User: How does a small helical binder cover a site where greasy side chains lie among charged groups and exposed backbone? The target is a SnoaL-like domain-containing protein from Actinomycetota.

Target sequence: MPAYPREELERMVRLWLDENARCERLGDWKPLARLYTEDATYGWNTGPGEDFMTVGREEIRDIALGVEMRGLEGWSYPYQRVLIDEEQGEVIGLWKQVADAKRPDGTPYQVAGIGGSWFRYGGDLMWSWQRDFFDFGNAAHLFLEMIKADVLSPGMKKRMEVAASGEPQPGHYRRGTAPVELW

Starting 70-residue minibinder: MTEEERKYFLDIVEELLKEYLKDEFTEEQYKLAAIFLIGLAEKFGVDFTYDKLDDFVKGVINGELNDFFN

A model of the two together, with the target as the first chain:
Amino acid sequence: MPAYPREELERMVRLWLDENARCERLGDWKPLARLYTEDATYGWNTGPGEDFMTVGREEIRDIALGVEMRGLEGWSYPYQRVLIDEEQGEVIGLWKQVADAKRPDGTPYQVAGIGGSWFRYGGDLMWSWQRDFFDFGNAAHLFLEMIKADVLSPGMKKRMEVAASGEPQPGHYRRGTAPVELW
Amino acid sequence: MTEEERKYFLDIVEELLKEYLKDEFTEEQYKLAAIFLIGLAEKFGVDFTYDKLDDFVKGVINGELNDFFN
């Protein structure tokens, strides 16, 4: 039996898409944190050696939607499709990853292919669980292309330097060691 | 890894990029690409040896990054 009416899930999706688009225009995703339950978890896998995880609304706000988004101001994630599993109370949103720069012909730099977010609804117009997935190889190729074109923002260059520094980063765990299972 | 070792491997990755991409990047762009690839290699858990970094850089350039871990 579904724990929530489909209409409530549809309302949640509409709210999420509207708030996500607003945050993208602001270049600040932290306001999305109110759409997660107090004990929500949000993470993704970044490659064979590392998982990313945040536990609870405060970590989601400050780490996943805060520190981890530095350098991505002006990027957008236009949803291509949203699929609702009302029986399980789950949603999958499929999106593109579009950079803050355009090619000389006016088309945007964007990651080849498609990525997505998998959500579990927690009631009260909030997610209780989210896992993102995307093609890391395609993302790496885009970053090399943007380096060649000299179109990376100063914030993105600093993001790359931090990643190369060897310093621990909040929310980053050796694969399999996060405090909550990724899948 | 020490700061000296990190600098050494950055130089290695930069030289590998120059070998494979020749004139495609400027000197400044090769340095930034090397920084990017070192950060990526750490996330991928690549052992920092010449042979492993050589394989990794080739994999990224040739679109074979996922083969590196399967």
């Amino acid at each position: 039996m579904p724990a929530y009416p489909r209409e409530e899930l549809e309302r949640m999706v509409r709210l999420w898409l509207d708030e996500n688009a607003r945050c993208e225009r602001l270049g600040d995703w932290k306001p999305l944190a109110r759409l997660y339950t107090e004990d929500a978890t949000y993470g993704w896998n970044t490659g064979p050696g590392e998982d990313f995880m945040t536990v609870g609304r405060e970590e989601i706000r400050d780490i996943a939607l805060g520190v981890e988004m530095r350098g991505l101001e002006g990027w957008s994630y236009p949803y291509q499709r949203v699929l609702i599993d009302e029986e399980q109370g789950e949603v999958i949103g499929l999106w593109k990853q579009v950079a803050d720069a355009k090619r000389p012909d006016g088309t945007p730099y964007q990651v080849a292919g498609i990525g997505g977010s998998w959500f579990r609804y927690g009631g009260d117009l909030m997610w209780s669980w989210q896992r993102d997935f995307f093609d890391f190889g395609n993302a790496a190729h885009l970053f090399l292309e943007m380096i060649k074109a000299d179109v990376l923002s100063p914030g993105m260059k600093k993001r790359m330097e931090v990643a190369a520094s060897g310093e621990p980063q909040p929310g980053h765990y050796r694969r399999g060691t996060a405090p909550v299972e990724l899948w | 890894m020490t700061e000296e070792e990190r600098k050494y491997f950055l130089d290695i990755v930069e030289e590998l990029l120059k070998e494979y991409l020749k004139d495609e990047f400027t000197e400044e762009q090769y340095k930034l690409a090397a920084i990017f690839l070192i950060g990526l290699a750490e996330k991928f858990g690549v052992d920092f040896t010449y042979d492993k970094l050589d394989d990794f850089v080739k994999g990224v350039i040739n679109g074979e990054l996922n083969d590196f871990f399967n």

Model: It has to bury nonpolar surface while leaving polar groups with partners or water. The binder's second helix sets Leu32, Ile35 and Phe36 against a helical target patch that includes Leu144, Ile147 and Met160. Further along, binder Lys43 and Phe44 meet the target's Gly47 to Glu50 stretch. All structures and binding effects here are computed rather than measured, reflecting how a structure prediction model rates the interface.

User: What happens with the binder mutations Phe44→His + Val60→Asp + Phe69→Leu?

Model: Predicted affinity decreases sharply. His44 still meets target Pro48 and Phe136 but leaves target Gly47, and Leu69 gives up the contact with Pro48. Asp60 puts a charge near target Leu144. Poorer nonpolar coverage is a plausible cause, though no mutation is isolated.

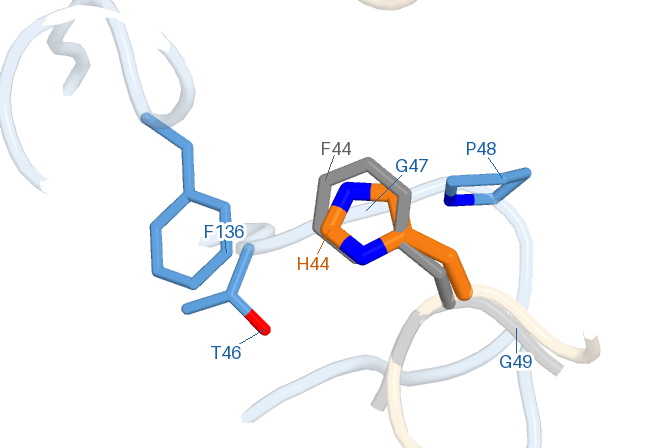
Phe44→His near target Pro48 and Phe136, with the old side chain gray, the new one orange and target residues blue. In every panel, a dashed line is a polar contact in that particular model; a bond that most other predictions lack is treated as absent in the text.

User: And Gly39→Phe + Phe44→Tyr + Phe69→Tyr?

Model: This is a large predicted loss. Phe39 reaches target Phe136 and Ala163, and both tyrosines retain target Pro48. However, Tyr44 leaves target Gly47, and binder Lys43 loses its backbone hydrogen bond to target Glu50. A ring in place of glycine may disturb how the helix sits.

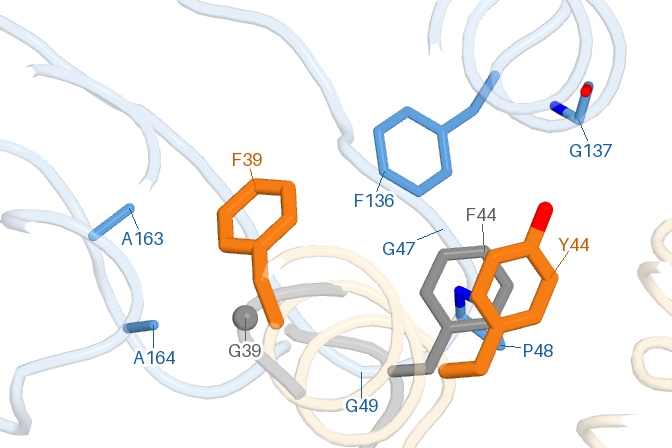
Phe44→Tyr and Gly39→Phe with target Pro48, Phe136 and Ala163.

User: What about Leu32→Arg + Val60→Glu + Gly63→Leu?

Model: The design is far inferior by the score. Arg32 forms a salt bridge with target Glu161 but abandons target Met160, while Glu60 and Leu63 find no lasting partner. The ion pair may not repay the cost of bringing charge onto a greasy patch.

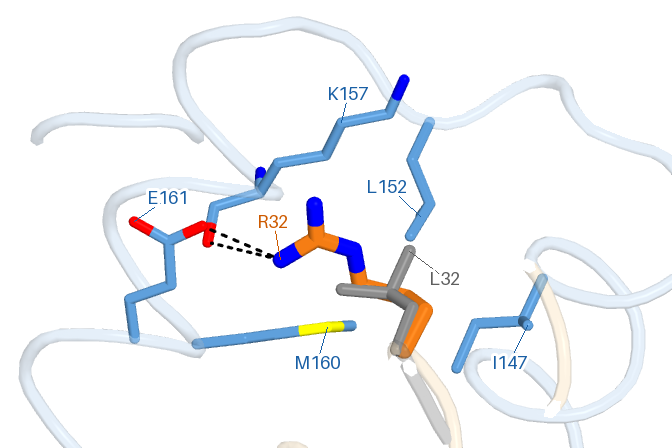
Leu32→Arg among target Ile147, Met160 and Glu161.

User: How does Phe25→Met + Leu32→Ile + Phe36→His fare?

Model: Predicted affinity is about unchanged, so the start remains the running best. Met25 loses target Ile147, and Ile32 loses target Met160. His36 keeps much of the old ring's packing and hydrogen-bonds to the backbone of target Ala140, which may compensate.

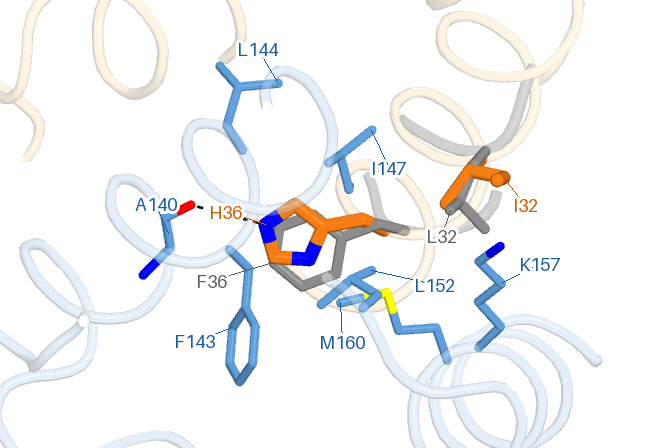
Phe36→His and Leu32→Ile with target Ala140, Ile147 and Met160.

User: What does Arg6→Thr + Phe25→Gln do?

Model: It brings a steep predicted loss. The short Thr6 lacks arginine's hydrogen bonds to the backbone of target Ala164 and Ser165. Gln25 leaves target Ile147, and binder Glu24 loses its salt bridge to target Lys148. Methionine also gives up Ile147 in the previous trial without a net penalty, so I suspect the lost polar links.

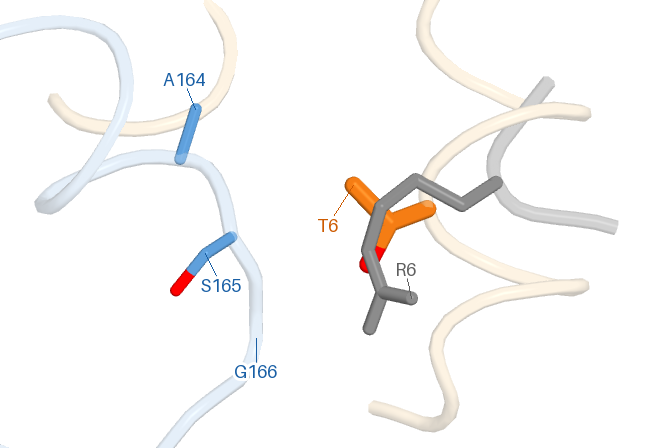
Arg6→Thr beside target Ala164, Ser165 and Gly166.

User: And Phe25→Tyr + Phe44→Tyr + Gly63→Gln?

Model: By the score, it is level with the running best. Tyr25 adds a hydrogen bond to the backbone of target Leu144, and Gln63 rests against target His141, but binder Lys43 loses hydrogen bonds to target Glu50 and His172. Tyr44 is tolerated here, suggesting that its earlier companions contribute to that trial's loss.

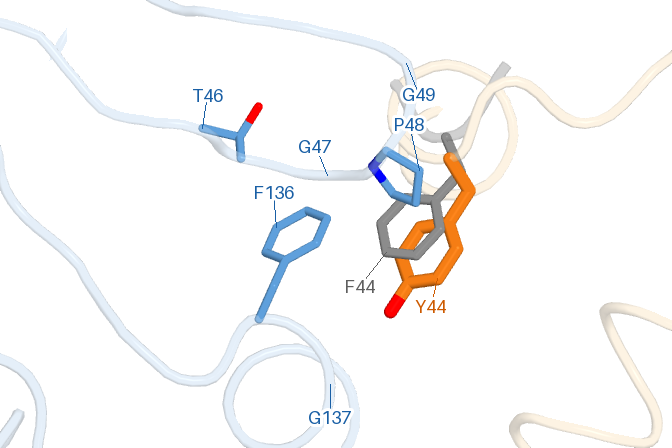
Phe44→Tyr near target Gly47, Pro48 and Phe136.

User: What comes of Gly39→Ile + Lys43→Arg + Gly45→Thr?

Model: Predicted affinity decreases. Ile39 contacts target Met160, Ala163 and Ala164, while Thr45 only grazes target Gly49. Arg43 keeps the salt bridge to target Glu50 but hydrogen-bonds to target Thr46 instead of His172. Both trials enlarging binder Gly39 lose ground, hinting that this spot suits a small residue.

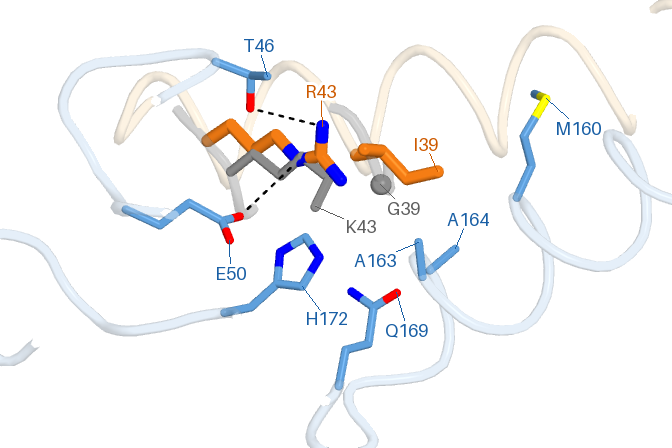
Lys43→Arg and Gly39→Ile with target Thr46, Glu50 and Ala163.

User: How about Leu40→Tyr + Phe69→Glu?

Model: There is no clear predicted change. Where leucine only brushes target Ala140, Tyr40 lies against it and hydrogen-bonds to the backbone of target Phe136. Glu69 lets go of target Pro48, so the effects may cancel.

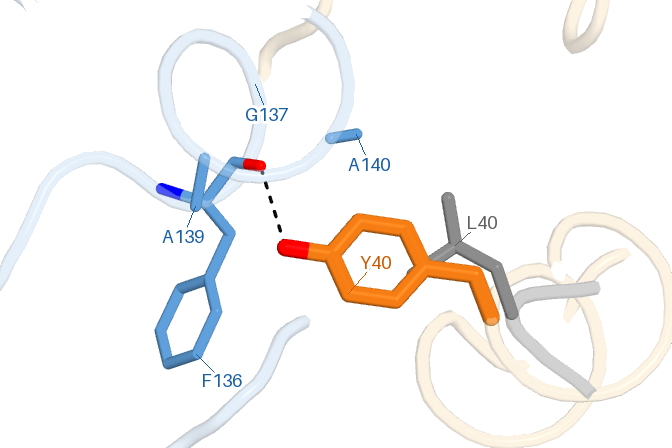
Leu40→Tyr beside target Phe136 and Ala140.

User: And Glu24→Leu + Leu32→Ser?

Model: The pair is inferior by the score. Leu24 still touches target Lys148 but cannot form the salt bridge. Ser32 keeps target Ile147 while losing Lys157 and Met160, probably because it is too short. Either change could be responsible.

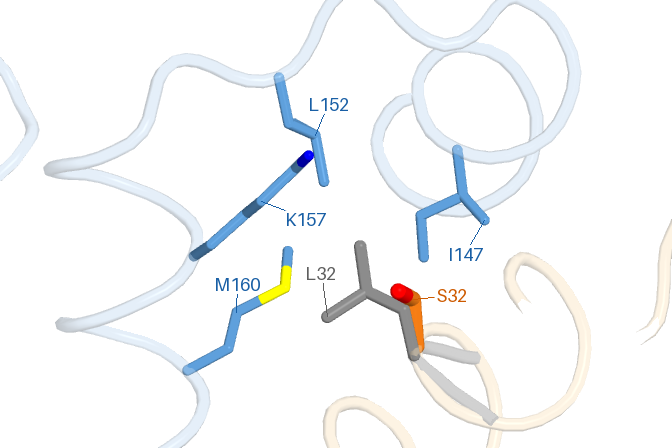
Leu32→Ser with target Ile147, Lys157 and Met160.

User: What does Phe25→Met + Ile38→Val do?

Model: Predicted affinity increases, and this becomes the running best. Met25 keeps target Lys148 and releases Ile147, while Val38 loses a faint touch on target Ala164. Elsewhere, binder Leu40 gains target Ala140 and binder Phe44 gains target Thr46. The helix may settle differently, but those gains also appear in the neutral Met25 trial, so the contacts leave the result unexplained.

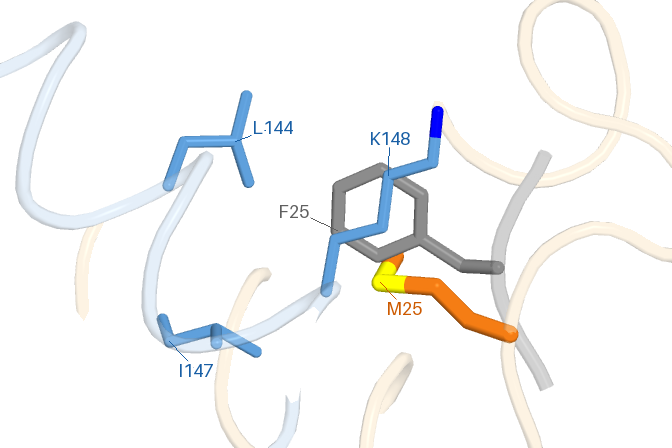
Phe25→Met near target Leu144, Ile147 and Lys148.

User: On that background, what about Asn66→Arg + Phe69→Ser?

Model: It gives a predicted loss. Neither position holds the target steadily before or after, as Phe69 is already disengaged in the running best. Binder Phe44 loses target Thr46 and binder Ile61 loses target Leu144, suggesting an indirect effect.

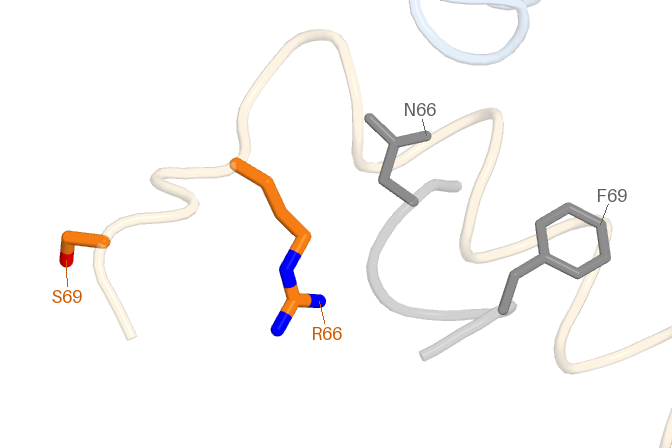
Asn66→Arg and Phe69→Ser, with the old binder laid onto the new pose and no target residue close enough to draw.

User: And Gln29→Lys + Asn66→Arg + Phe69→Ser?

Model: Predicted affinity falls far below the running best. Gln29 hydrogen-bonds to the backbone of target Ile147 and Lys148; Lys29 keeps only the latter bond and lies against target Lys148 and Asp150. Arg66 and Ser69 remain unengaged. That modest exchange hardly accounts for so large a drop.

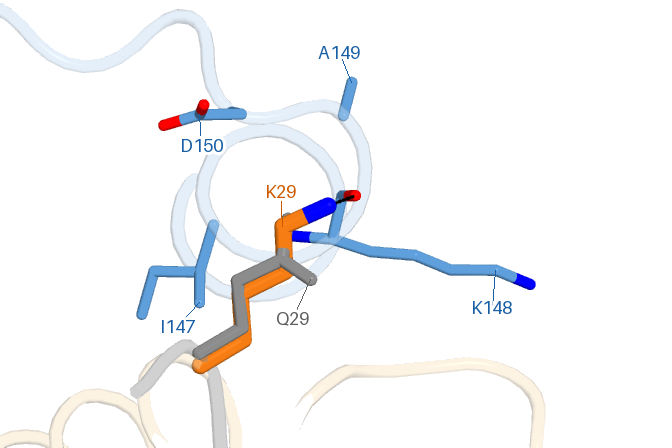
Gln29→Lys beside target Ile147, Lys148 and Asp150.

User: And Gln29→Lys + Lys52→Leu + Phe69→Ser?

Model: This is a predicted gain, and all three mutations enter the running best. Lys29 behaves as before and Ser69 stays free. Unlike the lysine it replaces, Leu52 engages target Ala140, His141 and Leu144, and the pose shifts. Leucine covering this largely nonpolar surface is the likely benefit, although this trial also differs from the previous one in lacking Arg66.

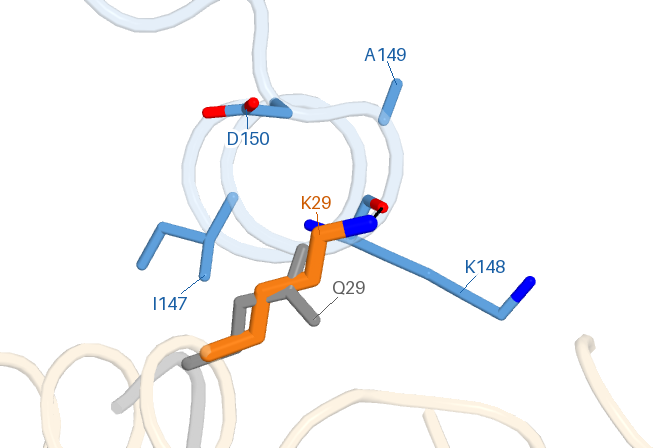
Gln29→Lys with target Lys148, Ala149 and Asp150.

User: From there, what does Asn66→Arg + Asp67→Glu do?

Model: Predicted affinity holds about steady, and neither mutation is kept. Neither position has a stable target contact before or after, so Arg66 seems tolerable in this setting.

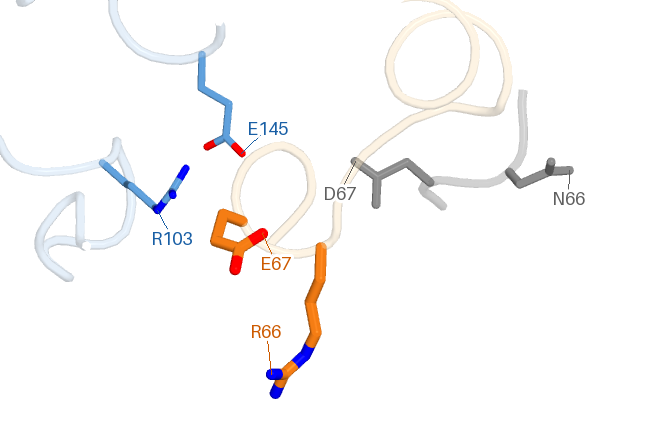
Asp67→Glu and Asn66→Arg with target Arg103 and Glu145, the old binder laid onto the new pose.

User: How does Thr2→Ser + Tyr30→Ile compare?

Model: It roughly ties by the score. Both positions stay off the interface. Binder Phe56 picks up target His141 and Glu145 while binder Ile35 loses target Met160, with no evident net effect.

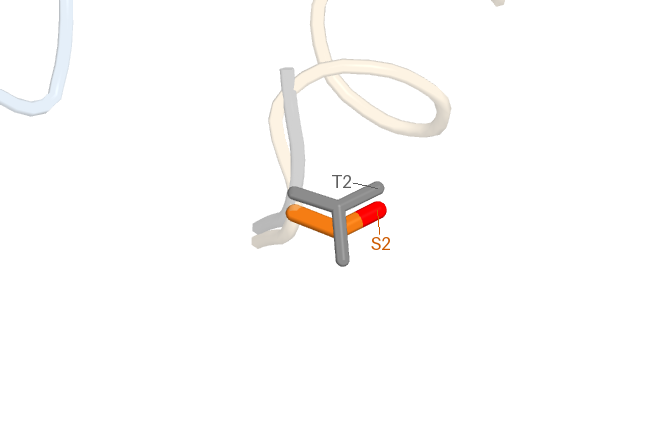
Thr2→Ser, with no target residue near enough to show.

User: What about Glu14→Lys + Asn70→Gln?

Model: Predicted affinity decreases. Neither position contacts the target steadily, yet binder Arg6 loses target Ser165 and Gly166 as binder Tyr20 gains target Leu144 and Lys148. Reversing a charge on the first helix may shift it and loosen Arg6.

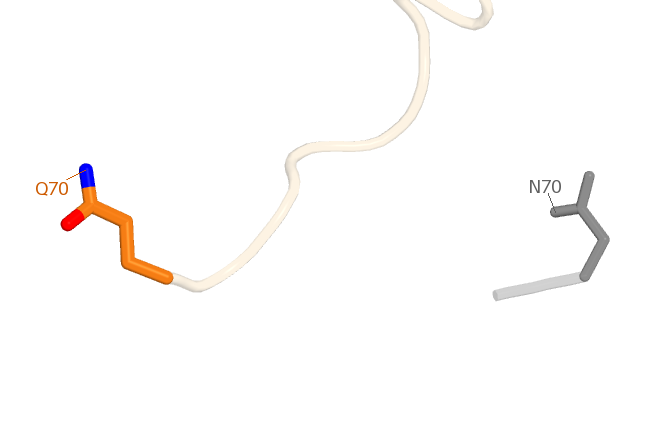
Asn70→Gln, with the old binder overlaid on the new pose and no target residue within drawing range.

User: What happens with Lys29→Gln + Leu32→Ile + Phe48→Tyr?

Model: The prediction is essentially unchanged. Gln29 regains the backbone hydrogen bond to target Ile147 but leaves Asp150. Ile32 preserves leucine's contacts with target Ile147 and Lys157, and Tyr48 still only skims target Gly137. Lysine therefore seems dispensable at binder position 29.

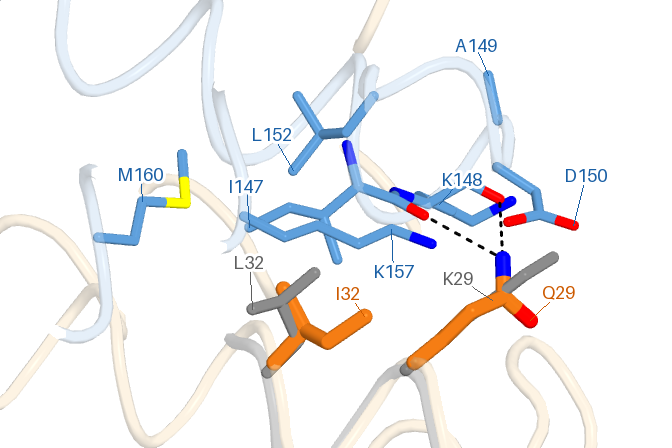
Leu32→Ile and Lys29→Gln with target Ile147, Asp150 and Lys157.

User: And Asn66→Arg + Asn70→Gln?

Model: Neither a gain nor a loss is predicted, and both positions remain without steady target partners. Since Gln70 is tolerated here, Glu14→Lys is the likelier cause of the earlier decrease.

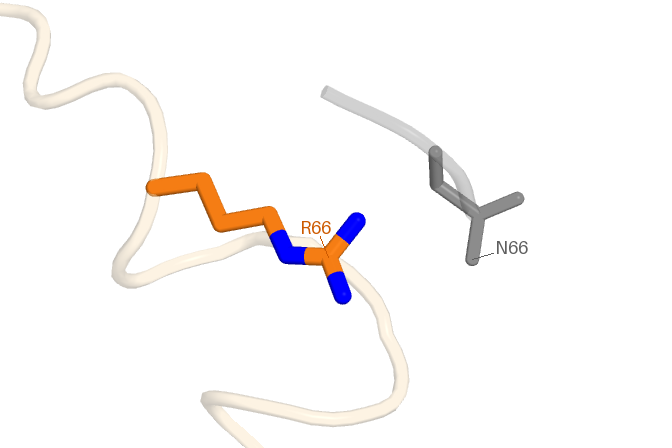
Asn66→Arg, with the old binder superimposed on the new pose and no target residue close enough to appear.

User: Which design is best overall, and what does this target want?

Model: The best carries Phe25→Met + Gln29→Lys + Ile38→Val + Lys52→Leu + Phe69→Ser. It is far superior to the start by the score, with a confidently predicted interface.

Final sequence: MTEEERKYFLDIVEELLKEYLKDEMTEEKYKLAAIFLVGLAEKFGVDFTYDLLDDFVKGVINGELNDFSN

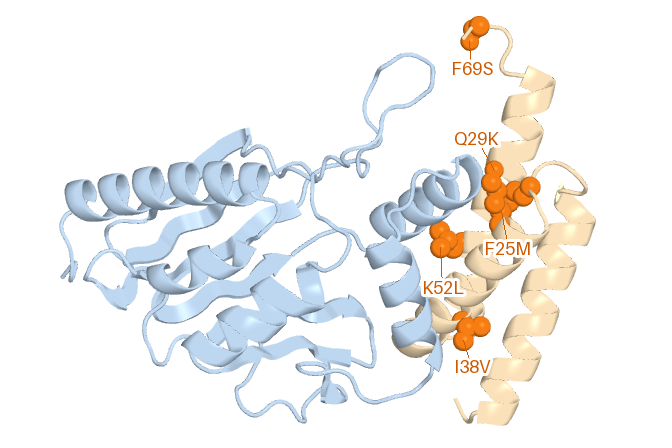
The final complex, with the target pale blue, the binder pale orange and side chains that differ from the start as orange spheres.

The predictions favor a broad nonpolar face. Binder Leu32, Ile35, Phe36 and Leu40 cover the target's helical patch, with Leu52 extending coverage over target Ala140, His141 and Leu144. At binder position 44, phenylalanine or perhaps tyrosine suits target Pro48 and Phe136.

Around that face, they favor long polar side chains: binder Arg6 for the backbone of target Ala164 and Ser165, lysine or glutamine at binder position 29 for the backbone of target Lys148, and binder Lys43 for target Glu50 and His172. Binder Met25 adds flexible packing against target Lys148.

They disfavor designs with bulk at binder position 39, a charged or small polar residue at 32, a shortened Arg6, an acid at 60 or lysine at 14. Because every trial combines mutations, each of these preferences remains an inference.